# Substitutions in a minibinder against a viral chaperone

The target was a chaperone from a viral metagenome, possibly a single domain of it.

Target sequence: MRKVGGSSSSRRSAAGSSYSSRGTASLRHLPNGVFIQLEAPYNVAFQEEFKKSIISKKRMWDANDKSWYVVKDQFDKLCHLLDKFYDEVLLLDFPKNEVAEDAWSKLWLLPGAPLEVVRATYKALAMLYHPDRGGDDAVMKLINGAYKEILGELVNGDT

Starting binder sequence: SESYYYRIAEKIAEERAAAKASGEEEAAAFRIKQLEEILENYLKSDEREKKIAQKFLKVNYGVQ

Predicted structure:
């Protein structure tokens, strides 16, 4: 069974030919770096497949933490592997489904604000920080990037 | 100390130079991209995440 924190219901999955609990693996998102922390009960079959599937340059064992640190781009592969060998995979501290939250906060908005509000807020901020009025060009670039990202989310995510 | 951040940057420069000298740019591109991602996130990482990055770079890239 895989649990997804914060946004979706758990699914119960049938253990294949397992006689006993194969245990629970957990993946923890580390917010500021490039690694996921894997904590799992020892399972020799998993270890063999894990090392075969994820090259050494994308993983590192830490004996102090009793954890594997795996590069984040391996997340989907790692979840797939864990589902084959463990009864449950917990996903811990993964960011919410709102990838654009930074973009929304840059415009001083809550995620999901109506498009008309997004446009009005952008216009106001662009006037406030416009380079012609001595505004910081870096701030203006952030505002423009956030606006583009939110517009892309609204168009692609809600047809 | 000026610290591990600059050691990562130095390793990137070494990888670029070695790749150019050996003509192995495609293989080096993966390593360079990985090192650059770690560098970009290093200063904003907390102490725990910095230690993880240091151990990873020691094991996989020989960065002390």
């Amino acid at each position: 069974m895989r649990k997804v924190g914060g946004s979706s219901s758990s699914r119960r999955s049938a253990a294949g030919s397992s006689y006993s609990s194969r245990g629970t693996a957990s993946l923890r998102h580390l917010p500021n770096g490039v690694f996921i922390q894997l904590e799992a009960p020892y399972n020799v079959a998993f270890q063999e497949e894990f090392k075969k599937s994820i090259i050494s340059k994308k993983r590192m064992w830490d004996a102090n933490d009793k954890s594997w640190y795996v590069v984040k781009d391996q997340f989907d592969k790692l979840c797939h592997l864990l589902d084959k060998f463990y009864d449950e995979v917990l996903l811990l501290d993964f960011p919410k489904n709102e990838v654009a939250e930074d973009a929304w906060s840059k415009l001083w908005l809550l995620p999901g604000a109506p498009l008309e509000v997004v446009r009005a807020t952008y216009k106001a901020l662009a006037m406030l920080y416009h380079p012609d009025r001595g505004g910081d060009d870096a701030v203006m670039k952030l505002i423009n990037g956030a606006y583009k990202e939110i517009l892309g989310e609204l168009v692609n995510g809600d047809t | 100390s000026e610290s591990y951040y600059y050691r990562i940057a130095e390793k990137i420069a070494e990888e670029r130079a070695a790749a150019k000298a050996s003509g192995e740019e495609e293989a080096a591109a993966f390593r360079i991209k990985q090192l650059e991602e770690i560098l970009e996130n290093y200063l904003k990482s907390d102490e725990r995440e910095k230690k993880i990055a240091q151990k990873f770079l020691k094991v996989n890239y020989g960065v002390q």

All structures and outcomes were computed rather than measured, with each effect judged by comparing modelled interfaces.

## Trial 1: Ile38Phe and Lys44Gln

In the starting design, which served as the first reference, binder Ile38 grazed target Val34 and Phe35, and binder Lys44, also in helix 2, grazed target Asn32. With both replaced, predicted affinity fell sharply.

Phe38 pressed more fully against target Val34 and Phe35, but binder Gln34 lost its hydrogen bond to the target's Lys57 backbone, and binder Val59 left target Met60. The larger ring may have disturbed the fit elsewhere, although the two substitutions were not separated.

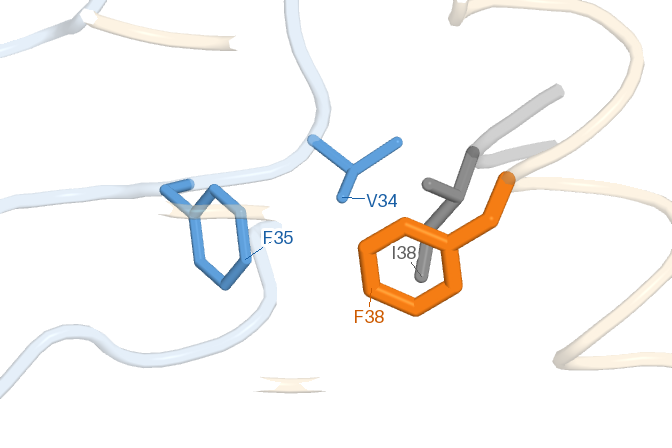
Ile38Phe, with the old side chain in gray, the new one in orange, and target Val34 and Phe35 in blue. The close-ups each come from a single predicted structure, whose polar contacts are dashed; the text follows the consensus of the predictions, so the two can differ.

## Trial 2: Ile52Phe

Binder Ile52, in helix 3, rested against the rings of target Phe35 and Tyr69. Phenylalanine here brought a large predicted loss. The binder could no longer be placed reliably, suggesting that this site suited a compact branched side chain and lacked room for another ring.

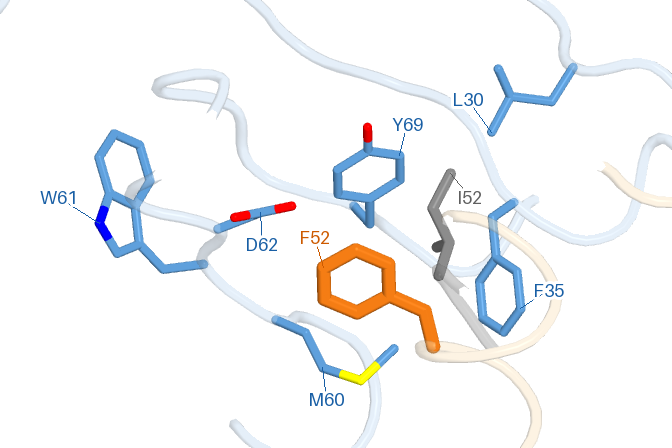
Ile52Phe among target Leu30, Phe35, Met60 and Tyr69.

## Trial 3: Ser45Tyr and Lys55Val

Ser45, in a binder loop, lightly contacted target Asn32 and Gly33. Binder Lys55, in helix 3, lay against target Met60 and formed a salt bridge with target Asp62. Changing both was computed to be strongly unfavorable.

The modelled arrangement became uncertain. Valine cannot form the salt bridge, and tyrosine may have crowded the loop, so either could have been responsible.

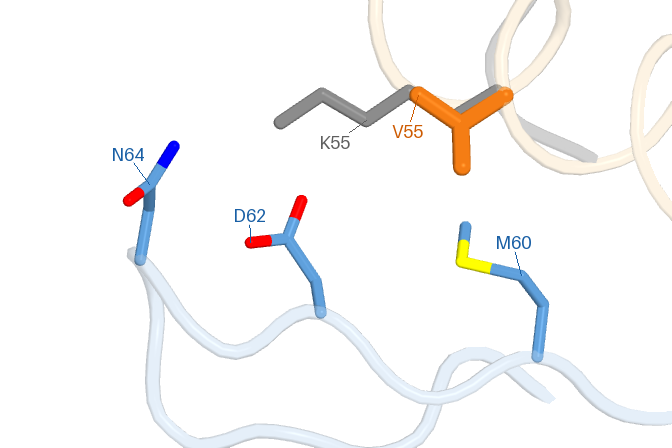
Lys55Val, overlaid on the reference's position, near target Met60, Asp62 and Asn64.

## Trial 4: Ser45Leu

Binder Ser45, at the edge of target Asn32 and Gly33, was next replaced alone. Predicted affinity decreased greatly, and no dependable placement emerged. A small polar residue probably suited this meeting of loops better than a bulky hydrophobic one, which would also fit the preceding tyrosine variant.

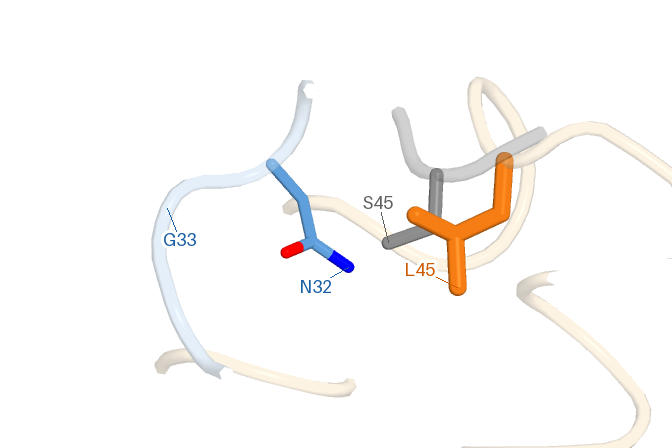
Ser45Leu beside target Asn32 and Gly33.

## Trial 5: Glu49Asn

Binder Glu49, in helix 3, leaned on target Leu30 and Asn32. It hydrogen-bonded to the target's Asn32 side chain and to the backbone of Asn32 and Gly33. With asparagine, predicted affinity was far lower.

The new contacts could not be assigned reliably. Being shorter and uncharged, asparagine may have failed to reproduce the carboxylate's hold on the target loop.

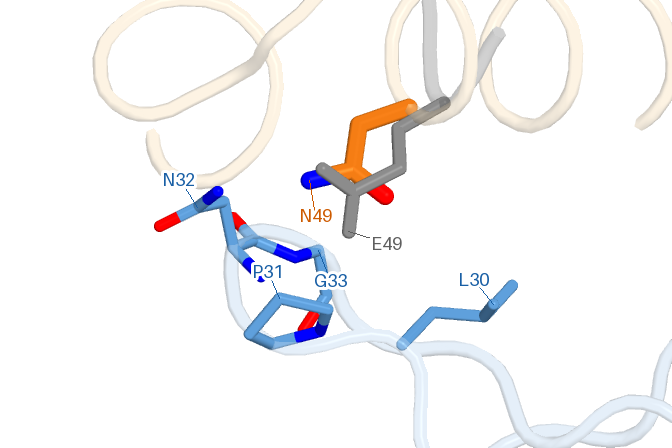
Glu49Asn, overlaid on the reference's position, with target Leu30, Pro31, Asn32 and Gly33.

## Trial 6: Glu49Trp

The same binder glutamate, hydrogen-bonded to target Asn32 and Gly33, became tryptophan. The result was a large predicted loss, with the binder's position left in doubt. A broad aromatic surface apparently could not stand in for well-placed hydrogen-bond acceptors.

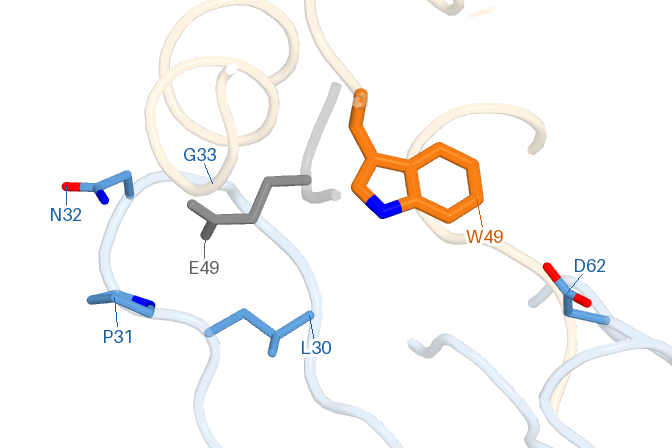
Glu49Trp, overlaid on the reference's position, with target Leu30 through Gly33 and Asp62.

## Trial 7: Arg48Ser and Glu49Ala

Binder Arg48 hydrogen-bonded to target Gln37, while its neighbor Glu49 held the target's Asn32 loop. Predicted affinity fell steeply when both were shortened, and the complex had no trustworthy arrangement. Losing the glutamate could have been enough, so the contribution of Arg48 remained unknown.

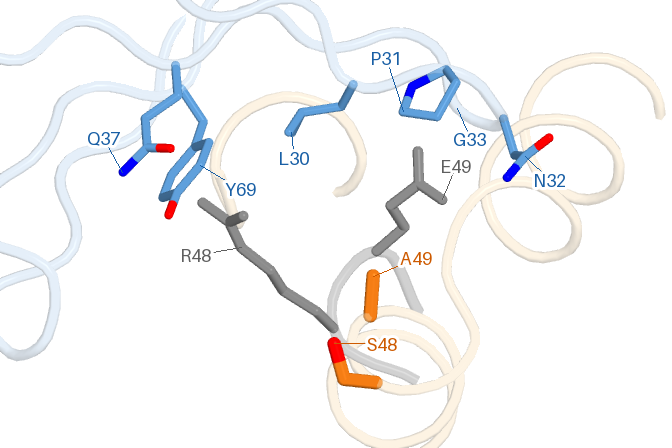
Arg48Ser and Glu49Ala, overlaid on the reference's position, with target Leu30 through Gly33, Gln37 and Tyr69.

## Trial 8: Asp46Ser

Binder Asp46, in the loop between helices 2 and 3, had no consistent contact with the target. Predicted affinity rose with serine, and this variant became the reference.

Ser46 made no lasting contact either. Binder Glu49 lost its hydrogen bond to the target's Asn32 side chain but kept those to the backbone, and binder Phe56 lost contact with target Lys58. These changes did not explain the gain, though an effect on the binder loop's shape or charge was possible.

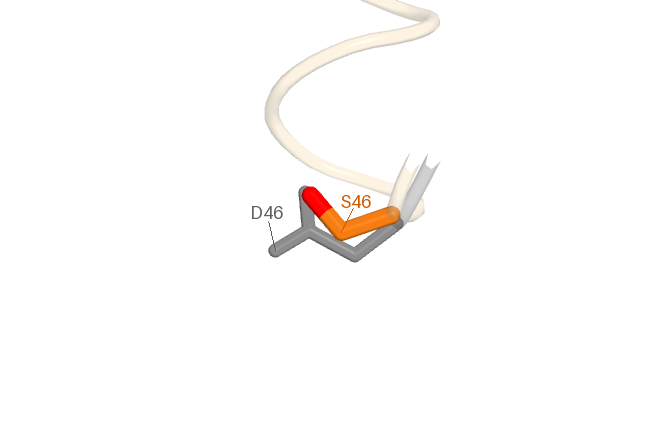
Asp46Ser, with no target residue near enough to be drawn.

## Trial 9: Glu37Asn

Binder Glu37, in helix 2, only brushed target Val34. Asparagine was computed to be strongly unfavorable. Asn37 kept the same slight contact, and binder Phe56 regained target Lys58, so the contacts offered no clear reason for the loss.

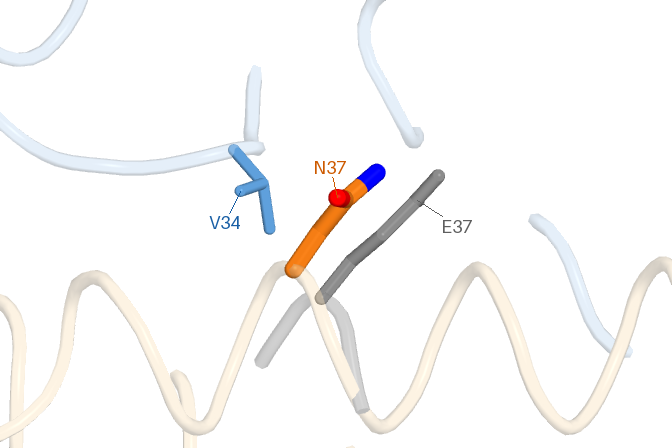
Glu37Asn next to target Val34.

## Trial 10: Arg31Lys

In helix 2, binder Arg31 made a marginal contact with target Lys57. Predicted affinity decreased with lysine. Lys31 had no persistent target partner, while binder Phe56 again met target Lys58. Since the positive charge was preserved, arginine's longer reach or flat guanidinium group may have mattered.

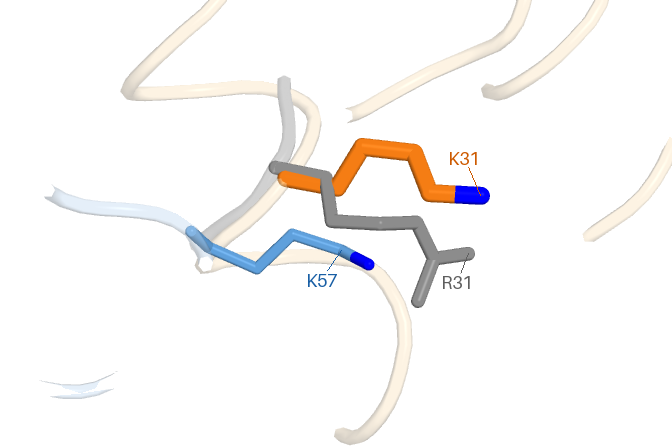
Arg31Lys next to target Lys57.

## Trial 11: Leu39Lys

Binder Leu39, in helix 2, did not steadily engage the target. Lysine left predicted affinity essentially unchanged and was not carried forward. Lys39 likewise found no target partner, which probably explained the tolerance. Binder Phe56 regained target Lys58 without evident benefit.

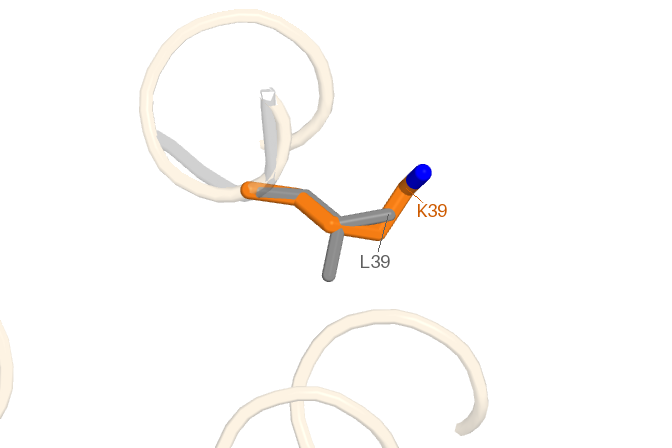
Leu39Lys, with no target residue close enough to show.

## Trial 12: Glu49Ser

In the reference carrying Ser46, binder Glu49 still touched target Leu30 and Asn32 and hydrogen-bonded to the backbone of target Asn32 and Gly33. Serine produced a large predicted loss, leaving the binding geometry unresolved. Its hydroxyl can form hydrogen bonds, but it probably lacked the necessary reach and charge.

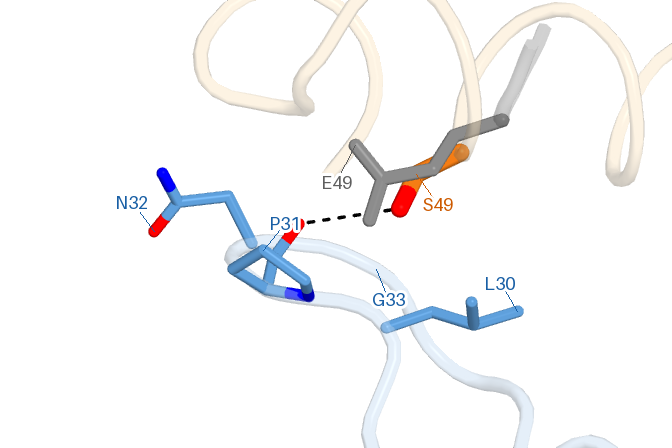
Glu49Ser facing target Leu30, Pro31, Asn32 and Gly33.

## Trial 13: Phe30Leu and Glu49Tyr

Binder Phe30, in helix 2, lay across target Ile55, Lys57 and Lys58, while binder Glu49 held the target's Asn32 loop. Predicted affinity was much lower for the double substitution, and its placement was unreliable. Removing Glu49 was a plausible cause by itself, so little could be concluded about Leu30.

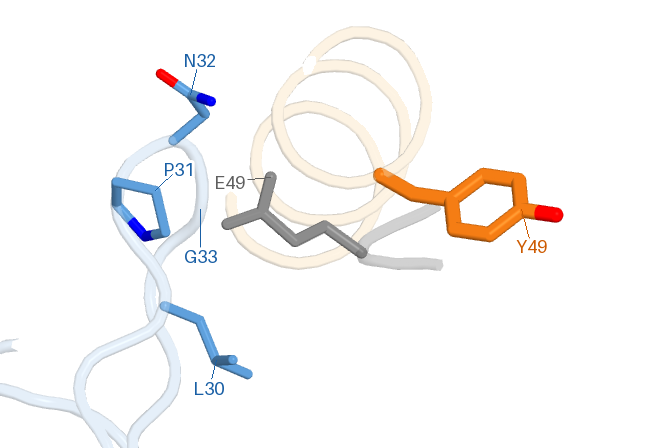
Glu49Tyr, overlaid on the reference's position, with target Leu30 through Gly33.

## Trial 14: Gln34Asp

Binder Gln34, in helix 2, hydrogen-bonded to the backbone of target Lys57. With aspartate, predicted affinity increased, and the reference now carried Asp34 and Ser46.

Asp34 formed a salt bridge with target Lys58 and touched target Val71, although it sat near the like charge of target Asp73. Binder Arg31, Ile38 and Asn41 settled against target Lys57, Phe35 and Asn32, respectively. Meanwhile, binder Phe30 lost target Lys57, and binder Glu49 lost target Leu30. The new charge pair and closer fit along helix 2 probably outweighed these costs.

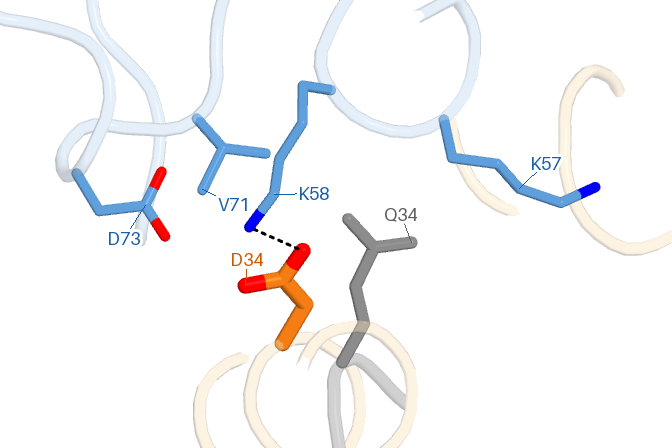
Gln34Asp among target Lys57, Lys58, Val71 and Asp73.

## Trial 15: Phe56Tyr

Binder Phe56, in helix 3, nestled among target Phe35, Lys57, Arg59, Met60 and Val71. Adding a hydroxyl to its ring was computed to be unfavorable.

Tyr56 gained a hydrogen bond to the target's Lys57 backbone but lost target Arg59. Binder Phe30 also parted from target Ile55 and Lys58, and binder Asn60 lost a hydrogen bond to the backbone of target Ser56. Accommodating the hydroxyl seemingly cost more than its new bond returned.

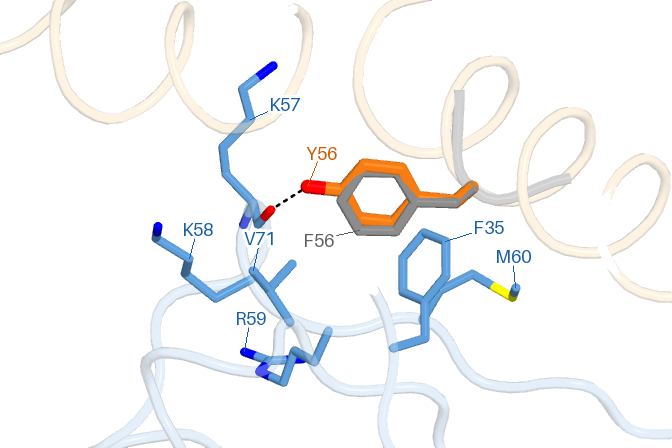
Phe56Tyr surrounded by target Phe35, Lys57, Lys58, Arg59, Met60 and Val71.

## Trial 16: Ser3Ala and Phe30Trp

Binder Ser3, in helix 1, had no regular target contact, whereas binder Phe30 rested on target Ile55 and Lys58. Together the substitutions gave a predicted gain, and both entered the reference.

Trp30 spanned target Ile55, Lys57 and Lys58, while binder Asp34 lost its contact with target Val71. The larger indole plausibly covered more of the lysines' hydrocarbon stems. Ala3 did not engage the target but may have stabilized its helix, so neither substitution could be credited alone.

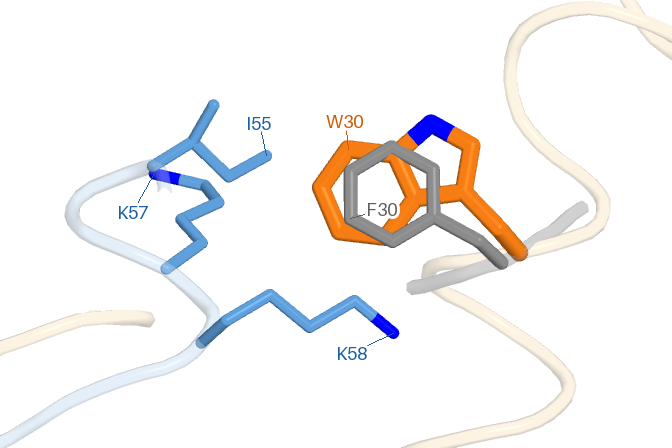
Phe30Trp against target Ile55, Lys57 and Lys58.

## Trial 17: Glu49Arg

Binder Glu49 now contacted target Pro31 and Asn32 and hydrogen-bonded to the latter's backbone. Reversing its charge made predicted affinity fall sharply, with no reliable docking of the binder. Arginine offers hydrogen-bond donors where glutamate offered acceptors, and like the earlier replacements it pointed to a need for a carboxylate at this distance.

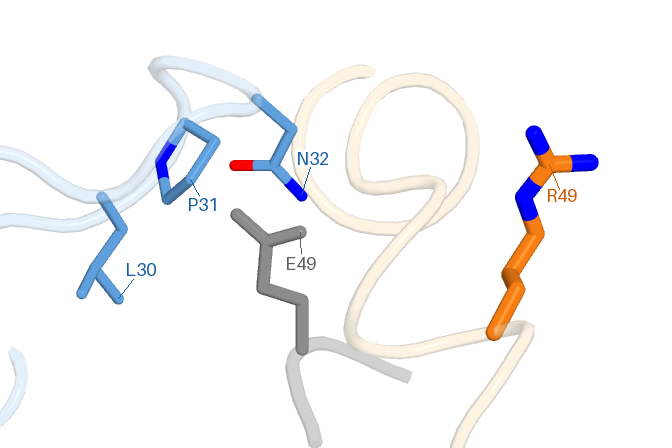
Glu49Arg, overlaid on the reference's position, with target Leu30, Pro31 and Asn32.

## Trial 18: Ile38Arg

Binder Ile38 sat against the ring of target Phe35. Predicted affinity decreased greatly with arginine.

Arg38 found no stable partner, and the binder shifted. Its Ser46 gained hydrogen bonds to target Asn32 and its Glu49 reached target Leu30, but its Trp30 lost target Ile55, Lys57 and Lys58. A long charged side chain probably fitted poorly on this hydrophobic patch. The earlier phenylalanine variant, though paired with another substitution, was also consistent with limited room.

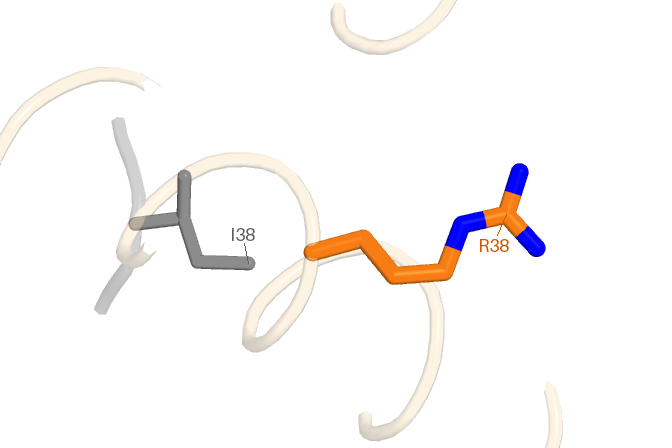
Ile38Arg, with the old binder overlaid on the new position and no target residue near enough to be drawn.

## Trial 19: Glu37Asn and Gln54Glu

In this reference, binder Glu37 formed a salt bridge with target Lys72, while binder Gln54, in helix 3, had no sustained target contact. Predicted affinity stayed about level, and neither substitution was kept.

Asn37 only skimmed target Gly33, Val34 and Lys72, and Glu54 gained no partner. The contacts did not explain why Glu37Asn was tolerated here after its large predicted loss in trial 9. Either Gln54Glu or the substitutions adopted in between may have compensated.

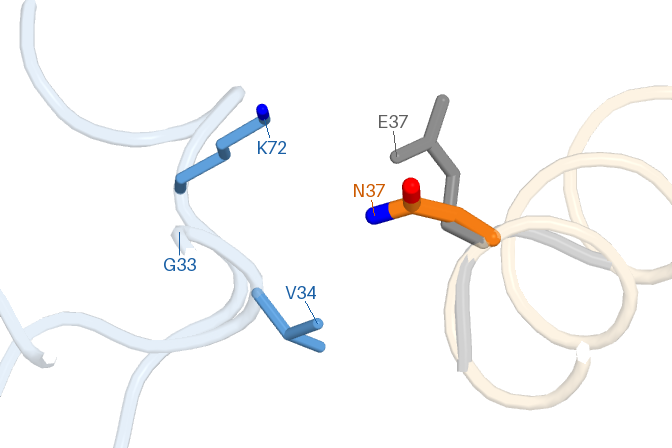
Glu37Asn near target Gly33, Val34 and Lys72.

## The resulting design

The best design was the reference from trial 16, carrying Ser3Ala, Phe30Trp, Gln34Asp and Asp46Ser. Its predicted affinity was far higher than that of the starting binder, and its interface was modelled with confidence.

Final binder sequence: SEAYYYRIAEKIAEERAAAKASGEEEAAAWRIKDLEEILENYLKSSEREKKIAQKFLKVNYGVQ

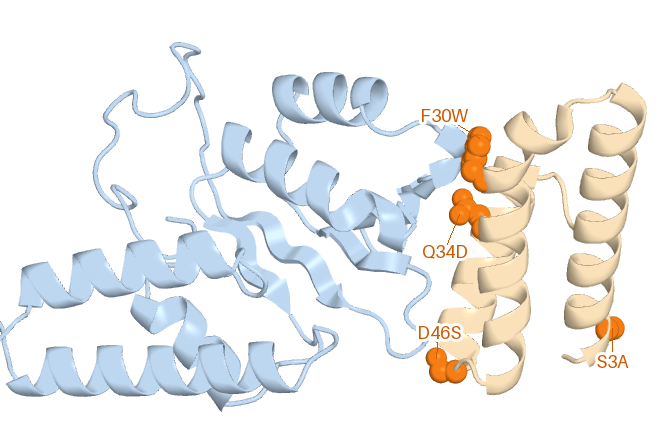
The whole final complex, with the target in pale blue, the binder in pale orange and the side chains that differ from the start as orange spheres.

## What the target wanted from a binder

On binder helix 3, the predictions favored Glu49 for hydrogen bonding to the target's Asn32 loop, and every variant lacking it showed a large predicted loss. They also favored compact, hydrophobic Ile52 and the unmodified ring of Phe56 around target Phe35. Binder Arg48, Lys55, Val59, Asn60 and Tyr61 added contacts but were never tested individually.

On binder helix 2, the predictions favored Asp34 opposite target Lys58, Arg31 beside target Lys57, and Ile38 against target Phe35. Binder Trp30 appeared to suit the target's lysine stems, although it arrived together with Ala3. The value of binder Glu37 depended on the rest of the sequence. In the binder's connecting loop, serine was preferred at both 45 and 46.

The predictions argued against replacing binder Glu49, adding bulk at binder positions 45 or 52, putting arginine at 38, or adding a hydroxyl at 56. A new contact was not enough for a predicted gain, and had to be weighed against what was lost elsewhere in the interface.